# Mutations in an antibody Fv designed against an Hfq-related protein

Target, an Hfq-related domain-containing protein from Synechococcales: METSNLDSSLPGVRLLQNWVRQRTPLRVRFPGGEQIEGCLDWQDPEFLALRPANAQQPVLIRRSALETIQPLD

Starting Fv: VH: QVQLVQSGAEVKKPGASVKVSCKASGYTFTSGVINWMRQAPGQGLEWMGWIDPEDGDTTYADKFQGRVTFTLDTSISTAYMELSRLRSDDTAVYYCARLRITLYGPEHYWGQGTLVTVSS VL: DVVMTQSPLSLPVTLGQPASISCRSSQSLLELAAINPLHWYLQKPGQSPQLLIYLTSNRASGVPDRFSGSGSGTDFTLKISRVEAEDVGVYYCMQALLTPATFGQGTKLEIK

Modelled complex:
């Protein structure tokens, strides 16, 4: 069974792909008030794999669940 | 060392308002939301909402919508929670907290708590 | 709302004995938001809560390695391999991804 592919024609997908390649540190914010900083290890159509510093595994975040995502300076 | 220092205990009558302060130090005040929680005697913790010092954006838990207001004074790195039309079941310890996982580790820090007692 | 249900609510333990605390969410946190988003706090007598475990299994700074966390989806566990006197207090699980942020009811750990 084939899995969904990322649609690279979408500007958001391309931006996130660039952040994965560049290891850009990011901050995500959730509606409940949690904020997590880390780098994206990968993305797929449903998830972003955000790795906080010193974490053993990435946090898999559903694209629809976060409120904001932005690069750190 | 991140610190959140809250104002002192208050005793209020039903119908009054209370304003609890939360002074932050040890980090850039605009770099994360301030959450507000409370804990009634013998009860668990209850989330009231948050305010973002970066842009003033707020979220209030539905239960408190219309009675609670979060404000800021960024010049002194202080957040405020005001709860109006107090009732006896608003008696609780009120906490501010920073809930953040930074590039340098977790920053889940809580103020020391402010007891608000509402009694006739 | 995502309801977090802890078990047991009261946990008397003999010094040096292991202890285990369960936290169950009413909805799968993975299916709603993220894998492993759960945190554990200890509220010692007379103190505010302090973070023990973040993101299900990571120890906060200064937390002894006798504390460990595990779980996924709806079921999460905090374990203490050997309880010491300083571990007395109320333990809470918590999620802050979804509105409202929610806590378990608390588990009071006491030395018997």
């Amino acid at each position: 069974m084939e899995t969904s592919n990322l649609d690279s024609s979408l500007p958001g997908v391309r931006l996130l792909q660039n952040w994965v390649r560049q290891r850009t540190p990011l901050r995500v914010r959730f509606p409940g008030g949690e904020q997590i900083e880390g780098c994206l290890d990968w993305q797929d159509p449903e998830f972003l794999a955000l790795r906080p510093a010193n974490a053993q595994q990435p946090v898999l975040i559903r694209r629809s669940a976060l409120e904001t995502i932005q690069p750190l300076d | 060392q991140v610190q959140l220092v809250q104002s002192g205990a208050e005793v209020k009558k039903p119908g009054a308002s209370v304003k609890v302060s939360c002074k932050a130090s040890g980090y850039t005040f605009t770099s994360g939301v301030i959450n507000w929680m409370r804990q009634a005697p013998g009860q668990g913790l209850e989330w009231m909402g948050w305010i973002d010092p970066e842009d003033g954006d707020t979220t209030y838990a539905d239960k408190f919508q219309g009675r609670v207001t979060f404000t800021l004074d960024t010049s002194i790195s202080t957040a405020y929670m005001e709860l109006s039309r107090l009732r006896s079941d608003d008696t609780a310890v009120y906490y501010c907290a920073r809930l953040r996982i930074t590039l340098y580790g977790p920053e889940h820090y809580w103020g020391q708590g402010t007891l608000v007692t509402v009694s006739s | 709302d995502v309801v977090m249900t802890q078990s047991p609510l009261s946990l008397p333990v003999t010094l040096g004995q292991p202890a285990s605390i369960s936290c169950r969410s009413s909805q799968s946190l993975l299916e709603l938001a993220a894998i492993n988003p759960l945190h554990w706090y200890l509220q010692k007598p007379g103190q505010s809560p302090q973070l023990l475990i973040y993101l299900t299994s990571n120890r906060a700074s200064g937390v002894p390695d006798r504390f460990s966390g595990s779980g996924s989806g709806t079921d999460f566990t905090l374990k203490i391999s050997r309880v010491e006197a300083e571990d007395v207090g109320v333990y809470y699980c918590m999620q802050a991804l979804l509105t409202p942020a929610t806590f378990g009811q608390g588990t009071k750990l006491e030395i018997k």

The site centred on target residues 29–37, where a P31–G32–G33 loop led into a strand that paired with the backbone of CDR-H3. CDR-L3 met that loop, CDR-H2 faced target R29 and E67, and CDR-L1 ran along target V59–R62.

Binder residues are marked HC (heavy chain) or LC (light chain), unmarked residues are the target's, and numbering is sequential along each chain. All structures and binding effects described here were computed, not measured.

## HC V33F and LC L55V

Combining HC V33F with LC L55V was predicted to be damaging relative to the start. HC V33 had rested against G33 and Q35, and LC L55 against V59. Phenylalanine may have been too bulky, but the variant could not be placed reliably on the target.

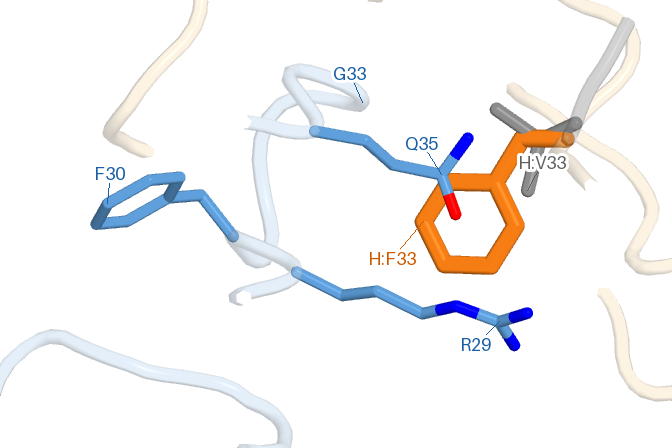
HC V33F near target G33 and Q35, with the old side chain gray, the new one orange and target residues blue. Only one of the repeated predictions is pictured each time, with dashes for its possible hydrogen bonds; the text counts only contacts that most of the models share.

## HC D52N, HC L103V and LC T99L

The predicted effect of HC D52N, HC L103V and LC T99L was negative. The mutations removed the charge that paired with R29, shortened a side chain touching P25, E37 and L72, and replaced a threonine hydrogen-bonded to the P31 backbone. No dependable structure emerged to show what mattered.

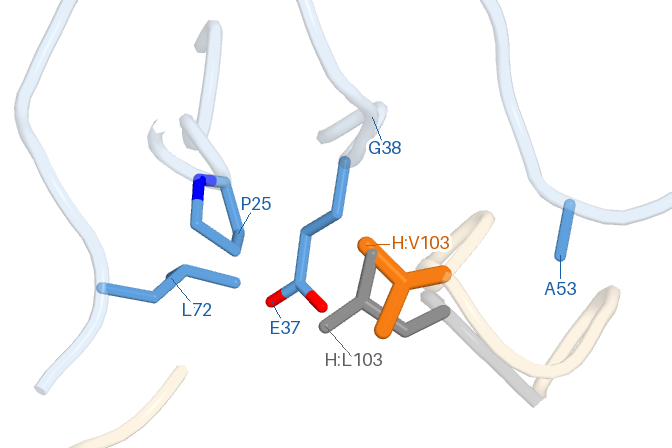
HC L103V beside target P25, E37 and L72.

## HC D52T and LC T99I

HC D52T with LC T99I was predicted to be damaging, leaving the start as the running best. Threonine cannot form a salt bridge with R29, and isoleucine has no hydroxyl to offer P31, but the variant's placement was too uncertain to establish a cause.

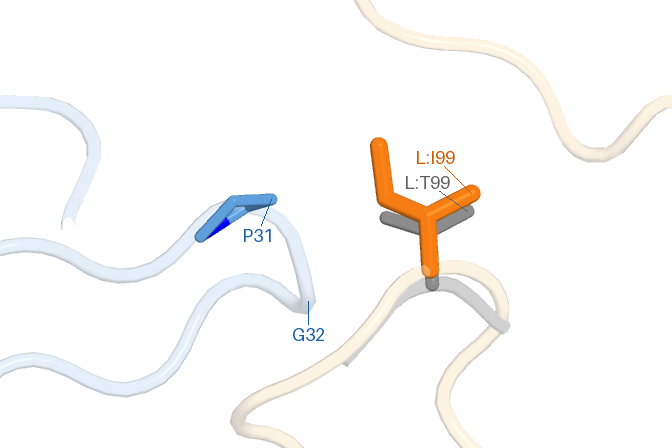
LC T99I beside target P31 and G32.

## HC D57K and LC I35V

HC D57K and LC I35V were together predicted to be advantageous, and both entered the running best. HC D57 had paired with R29 while lying close to the like-charged E67. Lysine formed a salt bridge with E67 instead, and HC D55 picked up R29, so a repulsion was plausibly relieved at little cost. LC V35 lost the packing against V59 but kept its packing and backbone hydrogen bond with L60. Neither mutation was tested alone.

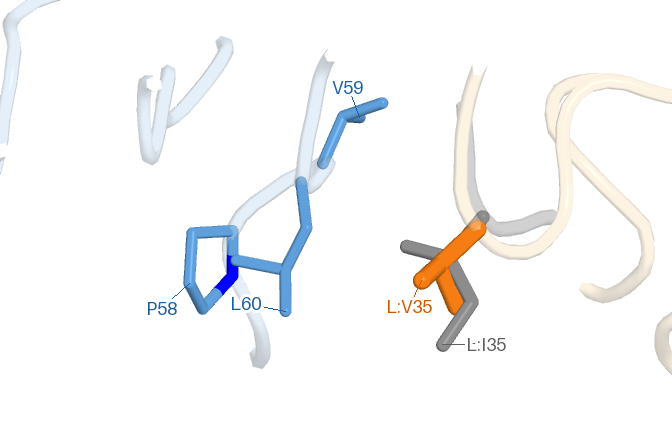
LC I35V along target P58, V59 and L60.

## HC K57D, LC A33G and LC A34G

For HC K57D, LC A33G and LC A34G, the predicted effect was strongly negative. Aspartate regained R29 but again faced E67. CDR-L1 lost its backbone hydrogen bonds to R62 and its packing against I61, making new contacts at Q57 and P58. Flexible glycines may have let the loop slip, adding to the restored repulsion.

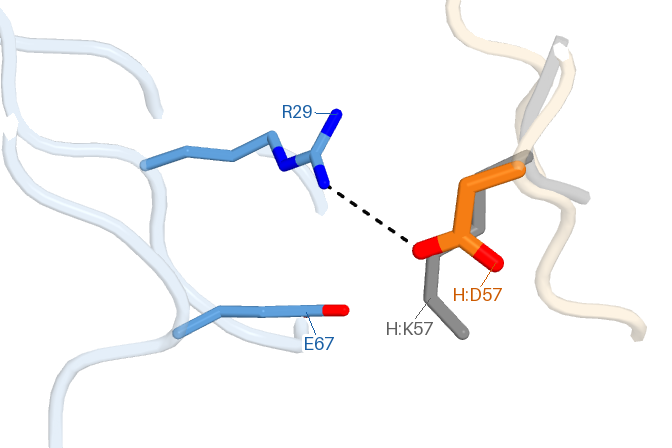
HC K57D with target R29 and E67.

## HC S31W and HC V33H

The pairing of HC S31W and HC V33H was predicted to be highly damaging. Tryptophan found no stable partner, while histidine lost valine's packing against R29 and Q35 and its backbone hydrogen bond to Q35. HC W50 and HC D52 also stopped packing against R29, suggesting that added bulk disturbed neighbouring contacts.

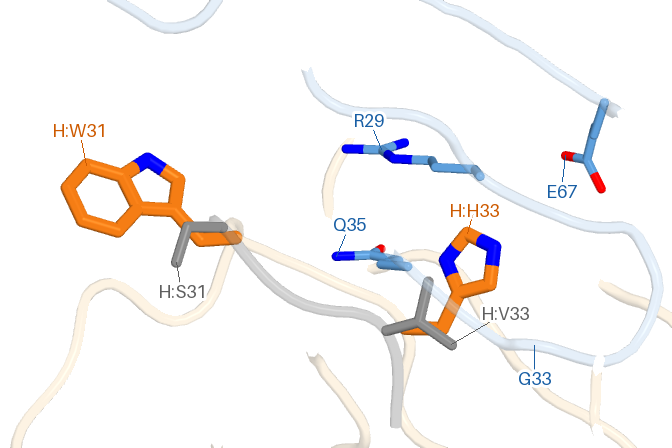
HC V33H and HC S31W with target R29, G33, Q35 and E67.

## HC N35T, LC L30E and LC V35M

HC N35T, LC L30E and LC V35M were predicted to be tolerated but were not carried forward. HC T35 gave up a hydrogen bond to the G33 backbone. LC E30 and LC M35 kept their bonds to R62 and L60, respectively, probably because these used binder backbone atoms rather than side chains.

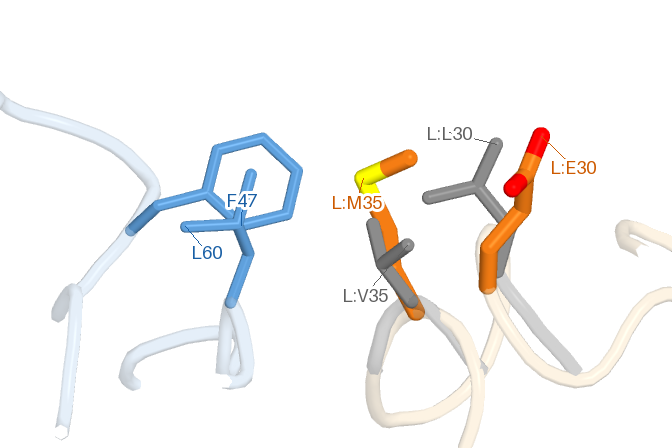
LC V35M and LC L30E with target F47 and L60.

## HC L99Q and LC E31W

Introducing HC L99Q and LC E31W had a negative predicted effect. HC Q99 lost the backbone pairing with Q35. LC W31 only grazed R62, and LC L30 and LC A33 lost their hydrogen bonds to it too, as though the large indole had displaced the loop.

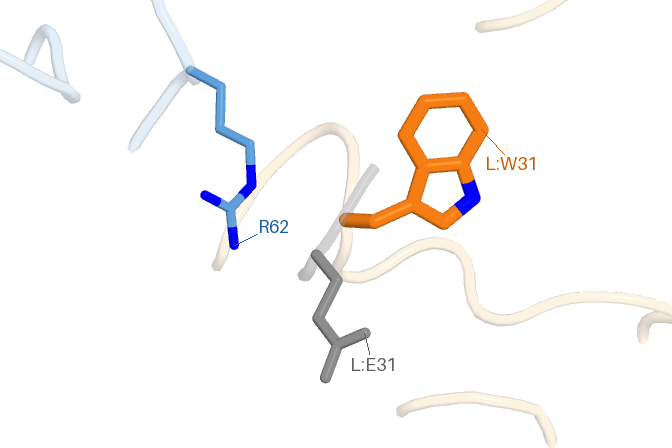
LC E31W beside target R62.

## HC E54Q, LC L97F and LC T99S

The predicted effect of HC E54Q, LC L97F and LC T99S was strongly positive, and this variant became the running best. LC F97 kept leucine's contacts with F30, G32 and E34 and also reached I36, plausibly covering this partly hydrophobic patch more fully. HC Q54 exchanged a salt bridge with R27 for a hydrogen bond and still bonded to Q70. LC S99 stayed against P31, and HC L103 gained a backbone hydrogen bond with A53. The gain could not be assigned to any single mutation.

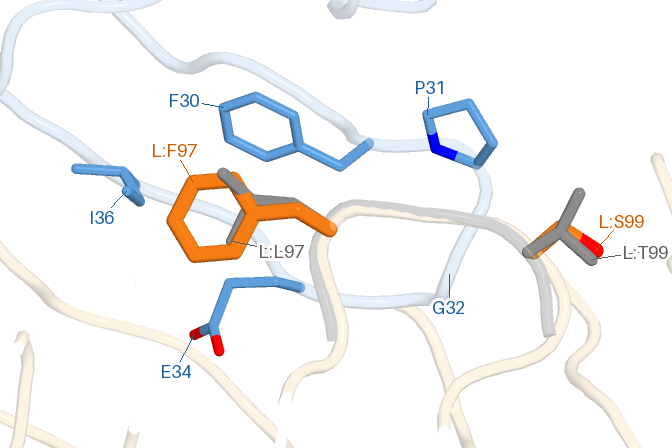
LC L97F and LC T99S with target F30, P31, G32, E34 and I36.

## HC L99R and LC S99A

HC L99R with LC S99A had a neutral predicted effect, and the running best stood. Arginine traded backbone pairing with Q35 for a salt bridge to E34, which may also have offset the lost hydrogen bonds from HC N35 to G33 and HC W47 to G32. Alanine, small like serine, remained against P31.

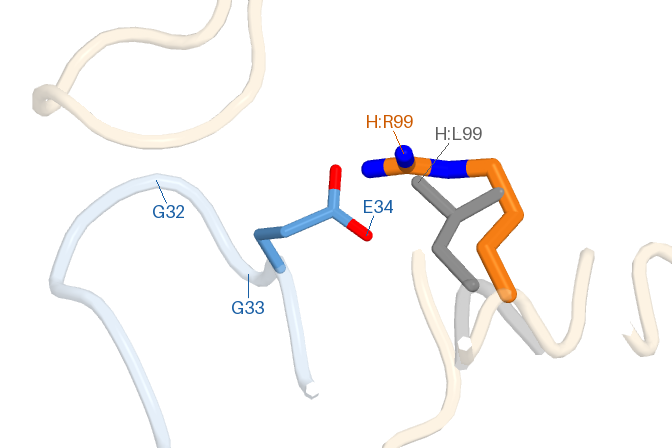
HC L99R near target G32, G33 and E34.

## HC W50N and HC L99H

Together, HC W50N and HC L99H were predicted to be damaging. Tryptophan had spanned R29, P31, G33 and E67 and hydrogen-bonded to the P31 backbone. Asparagine only brushed the loop and was probably too small to substitute. Histidine lost the Q35 pairing without gaining the salt bridge seen with arginine.

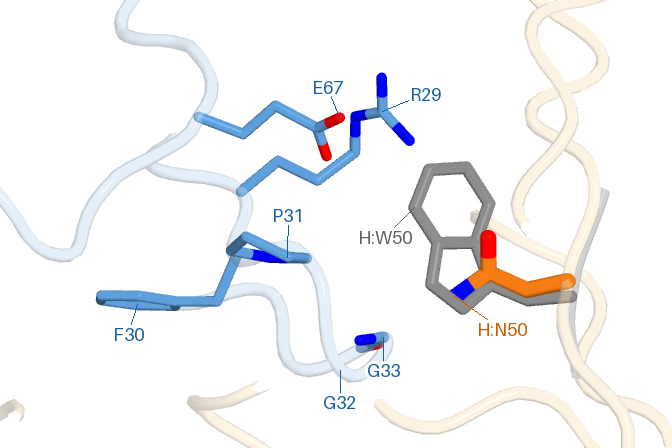
HC W50N with target R29–G33 and E67.

## HC G32L, HC W50P and LC A96L

A variant carrying HC G32L, HC W50P and LC A96L was predicted to be severely damaging. Of tryptophan's partners, proline retained only G33. LC L96 held E34 but lost the backbone bond with G33, and HC L32 made no lasting contact. Removing a glycine and adding a proline may also have strained the binder's backbone.

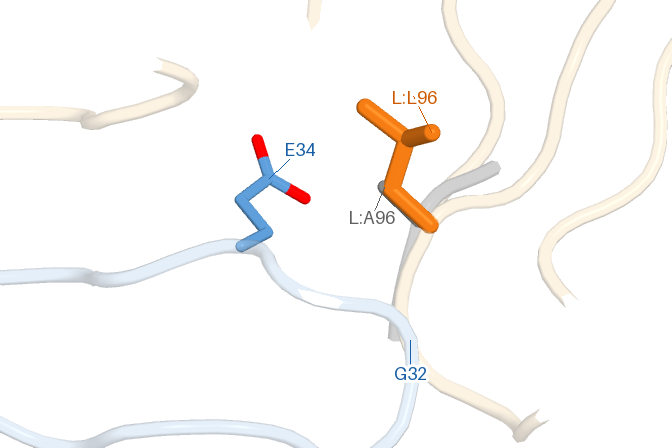
LC A96L near target G32 and E34.

## HC I101E and HC L103F

HC I101E and HC L103F produced a large negative predicted effect. Glutamate preserved the backbone pairing with Q35 and E37 but brought a probably repulsive charge near E34, which lost its hydrogen bond from HC H108. Phenylalanine packed broadly yet lacked leucine's backbone bonds to E37 and A53.

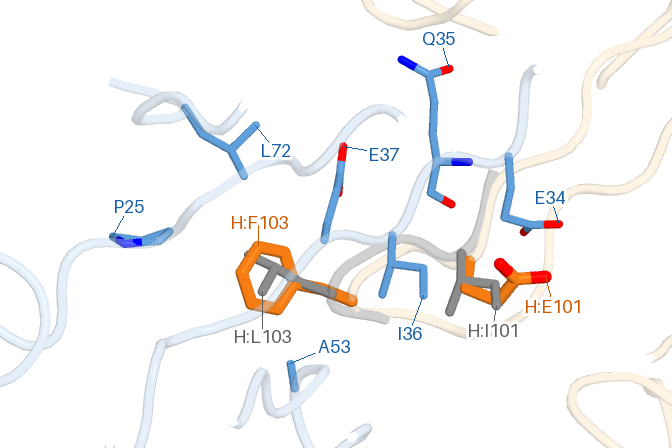
HC L103F and HC I101E with target P25, E34–E37, A53 and L72.

## HC R100Y, HC L103V and LC L55V

With HC R100Y, HC L103V and LC L55V, the predicted effect was negative. Tyrosine hydrogen-bonded to R27 and E37 in place of arginine's salt bridge to E37, and LC position 55 remained marginal at V59. HC V103 no longer reached G38, A53 or L72, a plausible source of the decline.

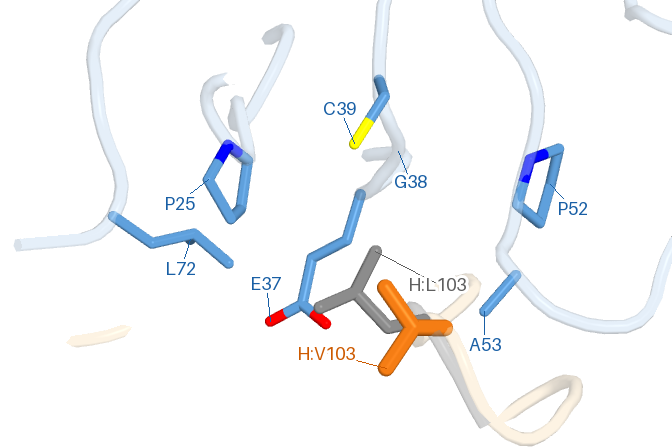
HC L103V with target E37, G38, A53 and L72.

## HC R100V and LC L32I

The combination of HC R100V and LC L32I was predicted to be tolerated, without displacing the running best. Valine gave up the E37 salt bridge and Q35 hydrogen bond but packed against both residues and removed a positive charge near R27. LC I32 gained a backbone bond with R62 and contact with A65, so gains and losses may have cancelled.

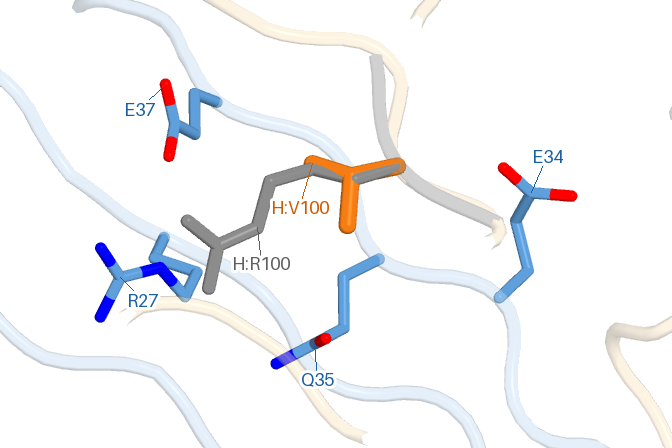
HC R100V with target R27, Q35 and E37.

## HC V33Y, HC Q54D and LC L98E

HC V33Y, HC Q54D and LC L98E were predicted to be damaging. Tyrosine touched R29 and G33 but lost Q35, aspartate lost the bonds to R27 and Q70, and LC E98 stayed peripheral. R29 also lost packing from HC W50 and HC D52 and its salt bridge with HC D55, again consistent with crowding by a ring at HC position 33.

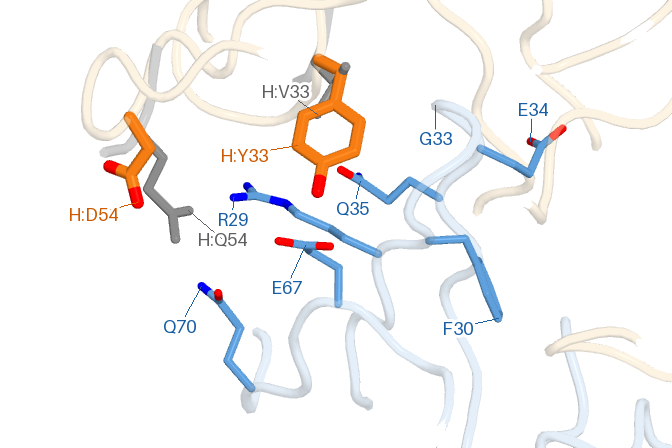
HC V33Y and HC Q54D with target R29, G33, Q35 and Q70.

## HC R100Q, LC A33I and LC A101N

The predicted effect of HC R100Q, LC A33I and LC A101N was negative. Glutamine replaced the E37 salt bridge with a hydrogen bond, and LC I33 kept its backbone bond with R62. LC N101 bonded to the G32 backbone while HC W47 ceased to. Similar losses had been tolerated earlier, so the contacts gave no clear explanation.

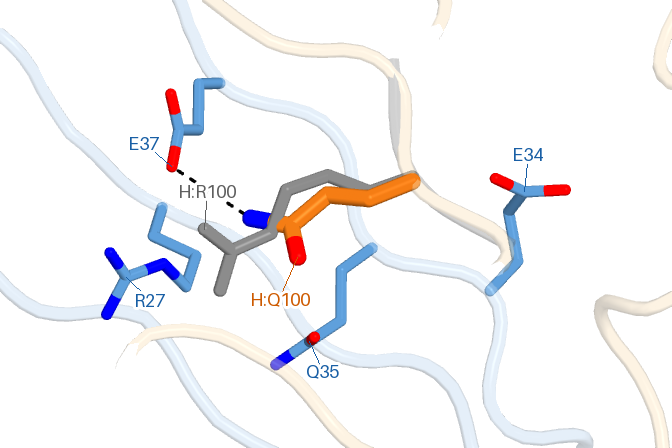
HC R100Q near target R27, Q35 and E37.

## LC L98Y and LC S99I

LC L98Y with LC S99I was predicted to be strongly damaging. Tyrosine scarcely met G32, and isoleucine still lay against P31, but HC W47 lost its hold on G32 and HC N35 its packing against G33. The larger side chains may have crowded the target loop, although these losses did not fully explain the size of the effect.

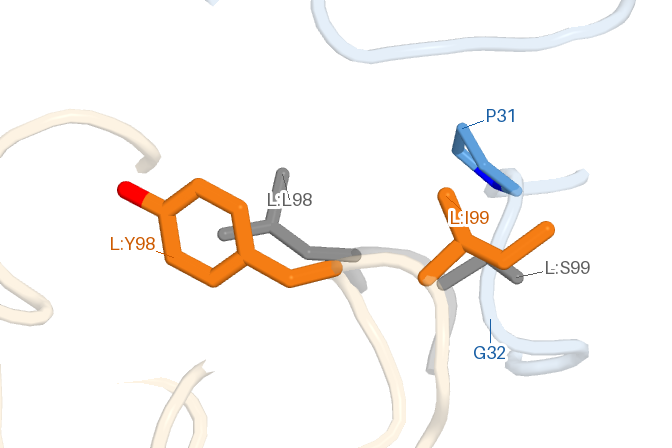
LC S99I and LC L98Y beside target P31 and G32.

## Final design: HC E54Q, HC D57K, LC I35V, LC L97F and LC T99S

The overall best design: VH: QVQLVQSGAEVKKPGASVKVSCKASGYTFTSGVINWMRQAPGQGLEWMGWIDPQDGKTTYADKFQGRVTFTLDTSISTAYMELSRLRSDDTAVYYCARLRITLYGPEHYWGQGTLVTVSS VL: DVVMTQSPLSLPVTLGQPASISCRSSQSLLELAAVNPLHWYLQKPGQSPQLLIYLTSNRASGVPDRFSGSGSGTDFTLKISRVEAEDVGVYYCMQAFLSPATFGQGTKLEIK

Together, these mutations were predicted to be highly advantageous over the start, and the interface was modelled with moderate confidence.

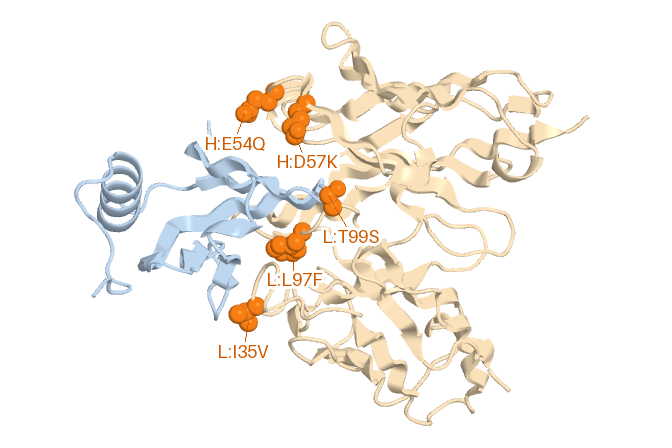
The final complex, with the target pale blue, the binder pale orange and side chains differing from the start as orange spheres.

Because mutations were always combined, preferences at single positions remained inferences. The predictions favored a binder anchored through its backbone: HC L99, HC I101 and HC L103 along Q35–E37, CDR-L1 along L60–R62, and LC A96 and LC F97 at G32–E34. Around this frame they favored aromatic side chains at HC 50 and LC 97, isoleucine at HC 101, leucine at HC 103, and compact residues at HC 33 and LC 99. The preferred polar arrangement placed acidic HC 52 and HC 55 against R29, lysine at HC 57 against E67, and glutamine at HC 54 between R27 and Q70.

The predictions disfavored variants with rings at HC 33, bulk at LC 31 or LC 99, glycines at LC 33 and LC 34, loss of HC W50, or negative charge close to E34 or E67.